Target, a four-helix bundle protein from Bacteroidota: MAKVERFEDLKIYQQAISIAIDIYKMFAEGNVKIDYGTRDQMQRAAMSISNNIAEGFEYDNNADFIRFLKYAKGSAGELRNQLYVLKELKMIDDAYYQNKYDELIQLSRQLAAFSKYLKNRQPNNN

Starting binder, a nanobody (VHH) of 114 residues: QVQLVETGGGLVQPGGSLRLSCTASGFTFSIFFSTWYRQAPGKQRELVAVIMFQTNYINYTDSVRGRFTISRDNTKNMVYLQMNSLKPEDTAVYYCNVDMGDSWGQGTQVTVSS

Predicted complex (target, then binder):
């Protein structure tokens, strides 16, 4: 049975990358017209999810990884909030918003679940 | 809303085998990973095995490694624990869990006794 040897093999990382690409495409396709500061903040929040997963993994210990998974979850929440604002401003349609909302909720849930797994493995489960 | 049902427990002699099943329902999210736990009387619940659904990551606690095999049915949201070479120390109530959630089933009793 294979061990996870690199962060690219984690589903949570792959989802974070997919979400980030979608956010960049959303702005690049010209369908959302909003100030640069908001665009920049959203693109940074989207990238921070995967960046934090990758950085936490590379510290090669559970305590650091758990901490960075928490940061990734925070960035997922930040992006979800920003998407809600765009939906309320009618800059994205409800179907797109709901799709990203569901993806971000699922990712946030998985980040929390993985953090709990790592924490339980650390003290009593070797 | 998550509902977990464990089945397949029973009484066996040392060296025997049992296959536990876990059915998960009542949710719309995709499972990231599943776990089996066990709890003997007077002891804390302990992690036994984990399987991630999208990778080949499987892990076991040391006391069952080589004797237990966790597996899943991709089409049915079912997870299994094949338990071979059972020992009296494996006597416990066995619980499954999805994604380290707060929902628990009734568990299934495994008793290994001569």
């Amino acid at each position: 049975m294979a061990k996870v040897e690199r962060f690219e093999d984690l589903k949570i990382y792959q989802q974070a990358i997919s979400i980030a690409i979608d956010i960049y495409k959303m702005f690049a396709e010209g369908n959302v017209k909003i100030d640069y500061g908001t665009r920049d903040q959203m693109q940074r929040a989207a990238m921070s999810i995967s960046n934090n997963i990758a950085e936490g993994f590379e510290y090669d210990n559970n305590a650091d990884f758990i901490r960075f998974l928490k940061y990734a979850k925070g960035s997922a929440g930040e992006l979800r909030n920003q998407l809600y604002v765009l939906k309320e401003l009618k800059m994205i349609d409800d179907a797109y918003y709901q799709n990203k909302y569901d993806e971000l909720i699922q990712l946030s849930r998985q980040l929390a679940a993985f953090s709990k797994y790592l924490k339980n493995r650390q003290p009593n489960n070797n | 809303q998550v509902q977990l049902v464990e089945t397949g427990g029973g009484l066996v002699q040392p060296g025997g085998s049992l296959r536990l099943s876990c059915t998960a329902s009542g949710f719309t999210f995709s499972i990231f990973f599943s776990t089996w736990y066990r709890q003997a009387p007077g002891k804390q619940r302990e992690l036994v095995a984990v399987i991630m659904f999208q990778t080949n990551y499987i892990n076991y606690t040391d006391s069952v490694r080589g004797r237990f095999t966790i597996s899943r049915d991709n089409t049915k949201n079912m997870v299994y624990l094949q338990m071979n070479s059972l020992k009296p120390e494996d006597t416990a109530v066995y619980y499954c869990n999805v994604d380290m959630g707060d929902s628990w089933g009734q568990g299934t009793q495994v008793t290994v006794s001569s």

The site is mostly helical. It combines the target's N-terminal region, including Val4 and Asp9 to Ile12, with a helix face running from Gln106 to Arg121. Residues are numbered sequentially along each chain, without an antibody numbering scheme. All structures and outcomes are computed by structure prediction, and none is measured.

## Trial 1: F33I + Y57I

Isoleucine replaces the binder's Phe33 in CDR1 and Tyr57 in CDR2. Neither aromatic residue has contacts to assign, because the starting design cannot be placed reliably on the target. The pair ranks better and becomes the running best. Ile33 rests on target Ala113, and Ile57 on target Met1 and Val4. Smaller side chains may let the loops settle against the bundle, though neither edit can be credited alone.

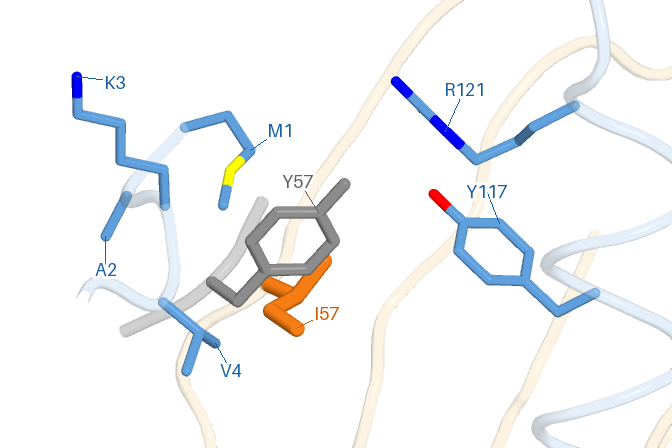
Y57I near target Met1 to Val4, Tyr117 and Arg121, with the old side chain gray, the new one orange and target residues blue. The close-ups each come from a single predicted structure, whose polar contacts are dashed; some don't hold up in repeat predictions, and the text doesn't count them.

## Trial 2: F29Y + D102L

Phe29 in CDR1 lies against target Arg109, while Asp102 in CDR3 has no stable target partner. With tyrosine and leucine in their places, predicted binding is much weaker, and both edits are dropped. The binder no longer takes up a reliable position, so contacts cannot show which edit is responsible.

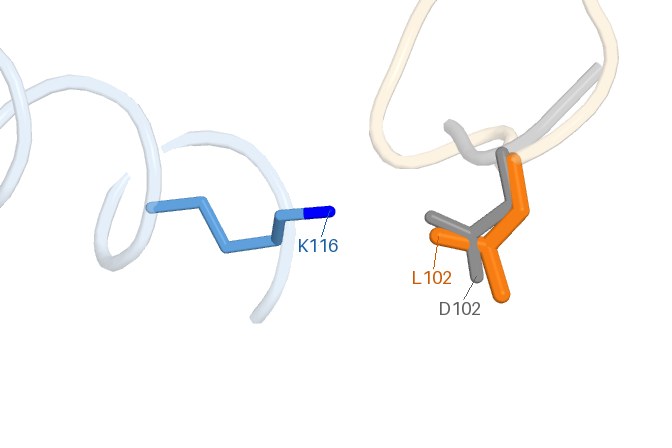
D102L near target Lys116, with the variant laid onto the earlier design's pose.

## Trial 3: I58T

Ile58 in CDR2, which touches target Met1, becomes the smaller, more polar threonine. The calculation strongly disfavors the edit, and isoleucine stays. No dependable binding arrangement remains, perhaps because this design relies on the hydrophobic contact with Met1.

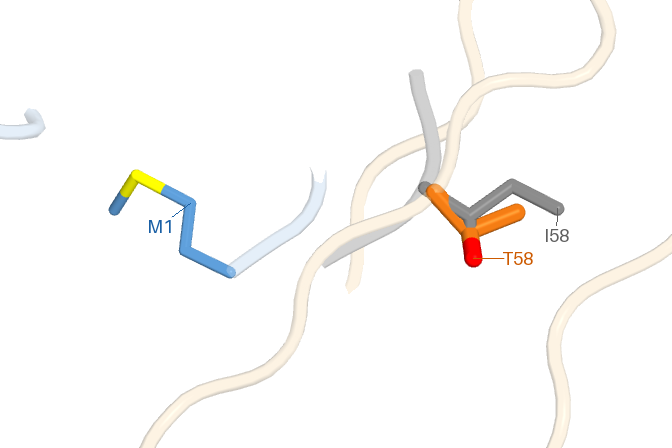
I58T beside target Met1.

## Trial 4: D102P

The binder's Asp102, which makes no lasting contact with the target, changes to proline. The variant ranks far worse than the running best and is discarded. It cannot be placed with confidence. Proline restricts the backbone and removes a charge, and either change could disturb the shape of CDR3.

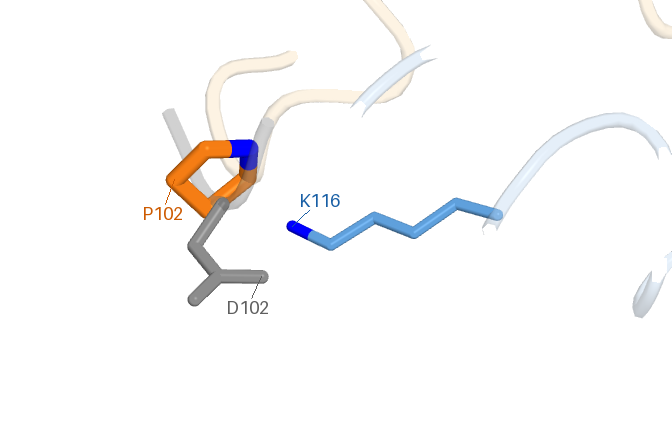
D102P near target Lys116.

## Trial 5: F53D

Phe53 in CDR2 has no consistent partner on the target and is replaced by aspartate. Predicted binding is stronger, and the edit is carried forward. Asp53 forms a salt bridge with target Lys11. This charge pairing probably outweighs the accompanying loss of a backbone hydrogen bond from binder Ser30 to target Gln106.

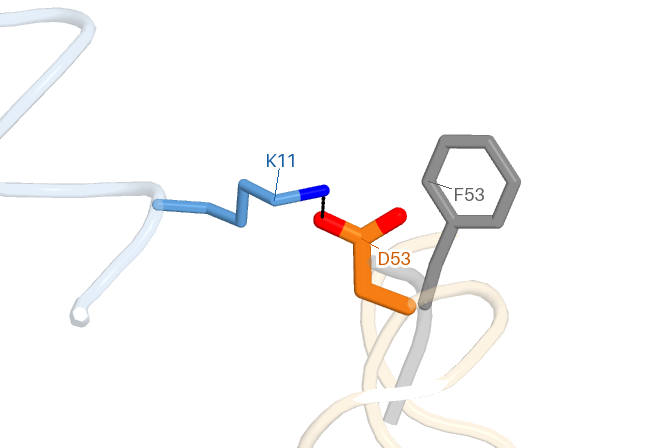
F53D beside target Lys11.

## Trial 6: I58Y

In the running best, binder Ile58 no longer holds a steady contact with the target. Tyrosine here is predicted to be tolerated, ranking about level, and is not adopted. Tyr58 leans on target Ala2, their backbones share a hydrogen bond, and the bond from binder Ser30 to target Gln106 returns. The contacts do not explain why these additions bring no gain.

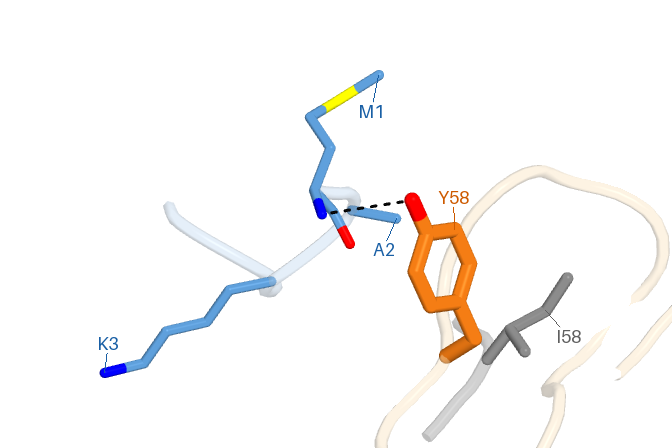
I58Y with target Met1, Ala2 and Lys3.

## Trial 7: S30N

Ser30 in CDR1, now only grazing target Gln106, becomes asparagine. The ranking is essentially unchanged, so serine stays. Asn30 makes a backbone hydrogen bond to Gln106. Serine makes such a bond in other variants, which suggests that the longer side chain adds little.

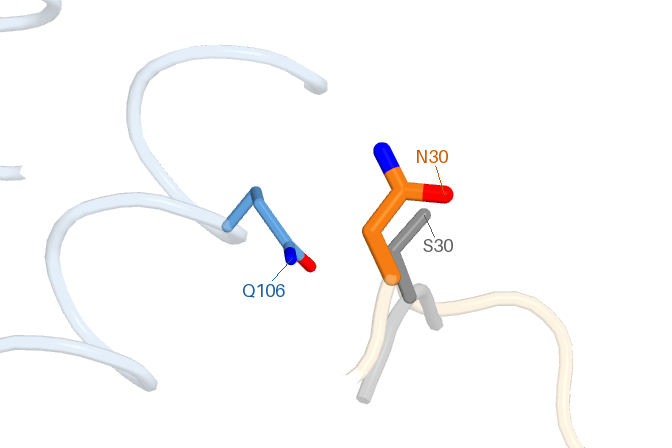
S30N beside target Gln106.

## Trial 8: F29Y + D53Y

Tyrosine replaces both binder Phe29, which lies on target Arg109, and binder Asp53, which pairs with target Lys11. The variant comes out far behind in the prediction and is set aside. Tyr29 merely brushes target Gln106, while Tyr53 sits against Lys11 without a salt bridge. Losing the Arg109 contact, the charge pair or both could account for the drop.

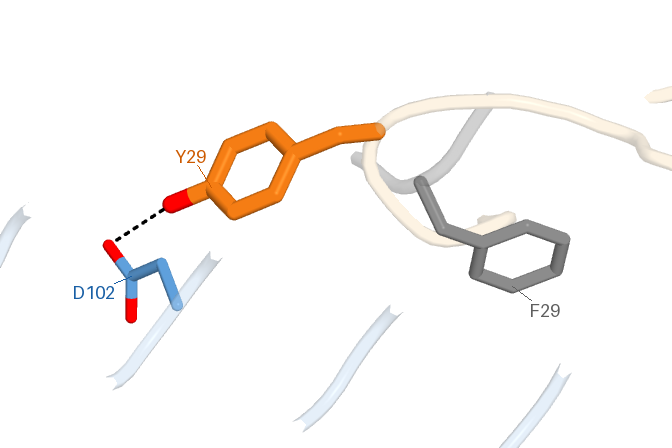
F29Y near the target's Asp102, with the old binder laid onto the new pose.

## Trial 9: T55N

Thr55 in CDR2, which has no regular target contact, changes to asparagine. The calculation favors this edit, and it joins the running best. Asn55 itself only skims target Asp9. Its neighbor Gln54, however, now packs against target Leu10 and hydrogen-bonds to the backbone of target Lys11, and binder Ser30 regains its bond to target Gln106. The benefit looks indirect: asparagine accommodates turns more readily than the branched threonine and may help the loop seat itself.

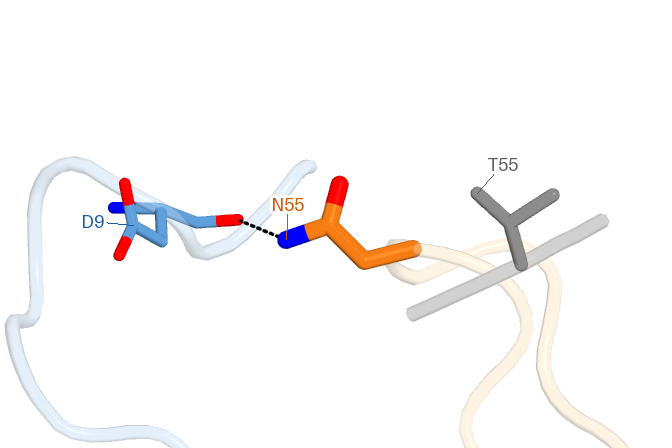
T55N near target Asp9.

## Trial 10: N59Y

Asn59 in CDR2 makes glancing contact with target Met1, Ala2 and Tyr117. Changing it to tyrosine ranks worse, and asparagine is retained. Tyr59 settles on Met1 and gives up the other light contacts. The ring may be too bulky for this spot between the target's N-terminus and its helix face.

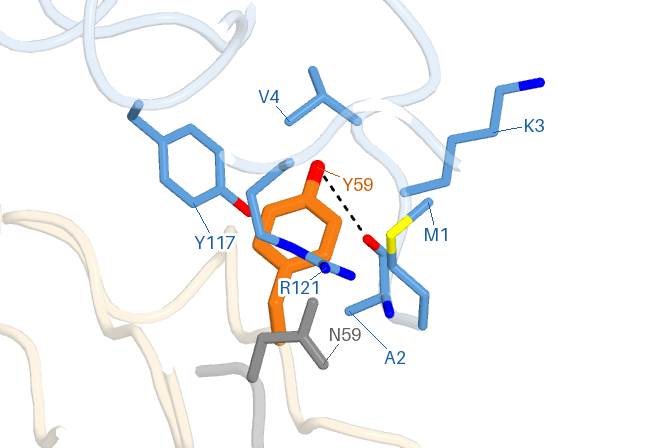
N59Y among target Met1 to Val4, Tyr117 and Arg121.

## Trial 11: I58T

Threonine again replaces binder Ile58, which has no persistent target contact in a design now carrying Asp53 and Asn55. The edit is predicted to be advantageous and is kept. Thr58 finds no steady partner either, and binder Asp53 stops packing against target Lys11 while keeping the salt bridge, so the contacts do not explain the gain. The contrast with trial 3 may arise because isoleucine no longer has a contact with target Met1 to lose.

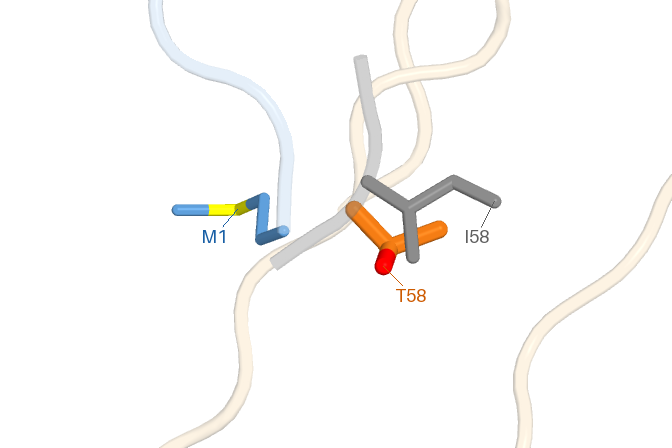
I58T with target Met1.

## Trial 12: Q54L

Binder Gln54 lies against target Val4 and Leu10 and hydrogen-bonds to the backbone of target Asp9 and Lys11. Leucine in its place gives weaker predicted binding and is not kept. Leu54 touches Leu10 and Lys11, but its side chain cannot form hydrogen bonds, which is the likely cost. Elsewhere, binder Ile57 gains contact with target Val4, and binder Ile33 loses contact with target Tyr117.

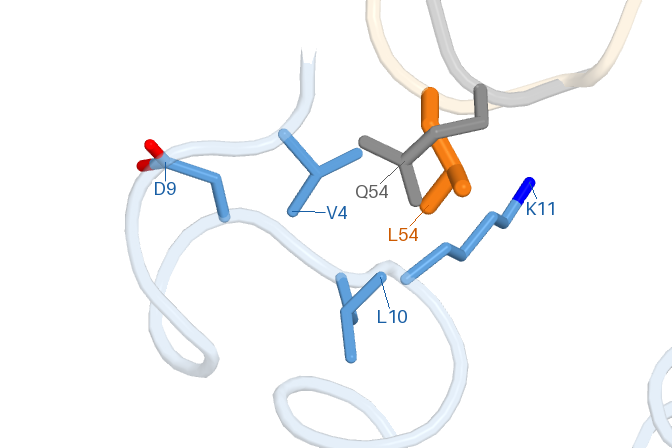
Q54L with target Val4, Asp9, Leu10 and Lys11.

## Trial 13: M52Y + N59F

Aromatic rings replace two CDR2 residues: Met52, which nestles against target Phe114 and Tyr117, and Asn59, which lightly touches target Tyr117 and Arg121. The combination is predicted to be severely damaging, and the running best stands. The variant has no reliable placement on the target. Crowding around Tyr117 is plausible, but the effects of the two edits cannot be separated.

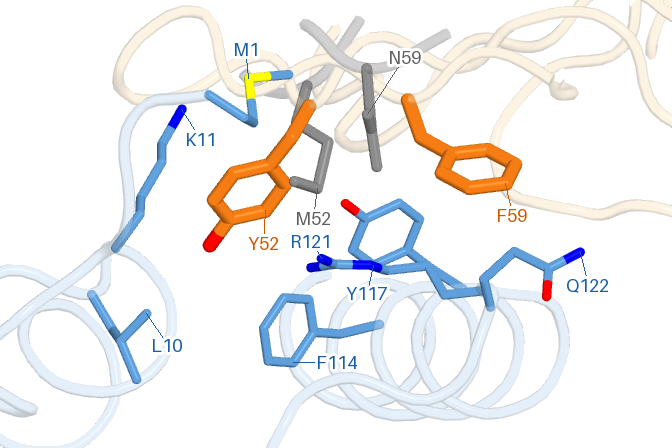
M52Y + N59F with target residues including Phe114, Tyr117 and Arg121.

## Trial 14: D53E

Binder Asp53, the salt-bridge partner of target Lys11, becomes glutamate, which has the same charge and an extra methylene group. The edit is disfavored by the calculation, so aspartate remains. Glu53 makes only marginal contact with Lys11, and the salt bridge is gone. The pairing appears to depend on side-chain length as well as charge.

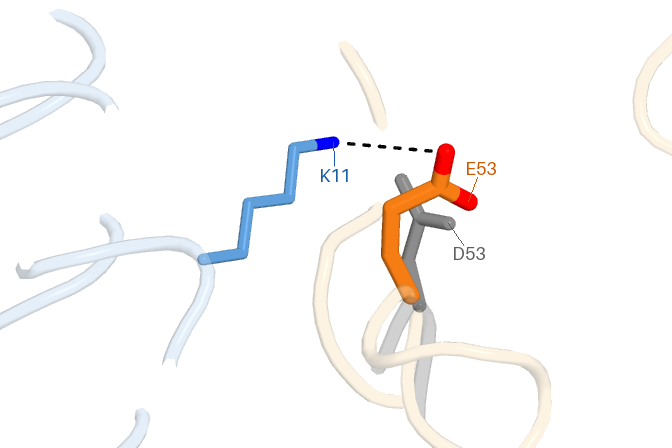
D53E beside target Lys11.

## Trial 15: V50I

Val50 in CDR2 sits against target Tyr117 and is enlarged to isoleucine. This comes out behind in the prediction, and valine stays. Ile50 still meets Tyr117, but binder Ile33 loses its contact with target Phe114. The added bulk may shift the neighboring hydrophobic packing.

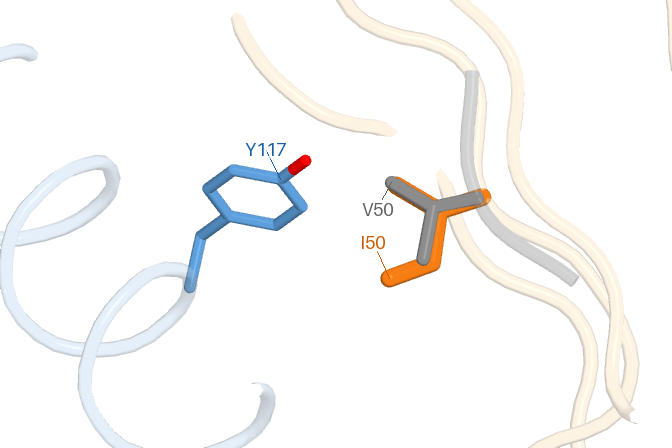
V50I against target Tyr117.

## Trial 16: F29D

Binder Phe29, whose ring rests on target Arg109, is exchanged for aspartate. Predicted binding is far weaker, and the edit is dropped. Asp29 forms a salt bridge with Arg109, but binder Asp99 loses its own bridge to that arginine. The bond from binder Ser30 to target Gln106 also disappears, and binder Gln54 trades packing on target Val4 for Lys11. The new acid seems to displace an existing partner while sacrificing the aromatic contact.

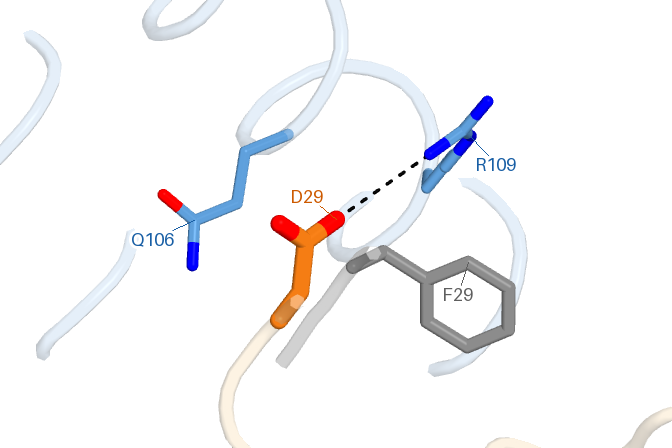
F29D with target Gln106 and Arg109.

## The resulting design

The overall best is the design from trial 11, carrying F33I + F53D + T55N + Y57I + I58T. It ranks far better than the start, and its predicted interface is moderately confident.

Its sequence: QVQLVETGGGLVQPGGSLRLSCTASGFTFSIFISTWYRQAPGKQRELVAVIMDQNNITNYTDSVRGRFTISRDNTKNMVYLQMNSLKPEDTAVYYCNVDMGDSWGQGTQVTVSS

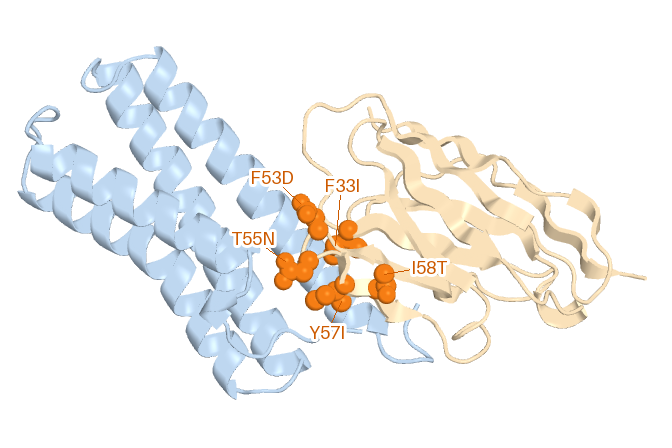
The whole final complex, with the target pale blue, the binder pale orange and the side chains that differ from the start as orange spheres.

## What this target wants from a binder

The predictions favor nonaromatic, hydrophobic side chains against target Ala113, Phe114 and Tyr117, supplied by binder Ile33, Val50 and Met52. Binder Phe32 extends this patch to target Ile12 and Gln110, and binder Met100 to target Lys116 and Asn120, although neither position is varied in any trial. Target Arg109 is best served by phenylalanine at binder position 29, alongside the salt bridge from Asp99.

At the target's N-terminal region, the calculation prefers closely fitted polar residues in CDR2: a short acid at 53 for target Lys11, glutamine at 54 to bond with the target's backbone, and asparagine at 55, probably to support the loop. Binder Ile57 adds packing on target Ala2. Threonine at 58 is favored only in the design that already has Asp53 and Asn55.

The edits to avoid, according to the predictions, are extra bulk at binder positions 50 and 59, a longer acid at 53, leucine at 54, aspartate at 29 and proline at 102. Tyrosine at 29, 52 or 53 and leucine at 102 are also suspect, but each appears only in paired edits.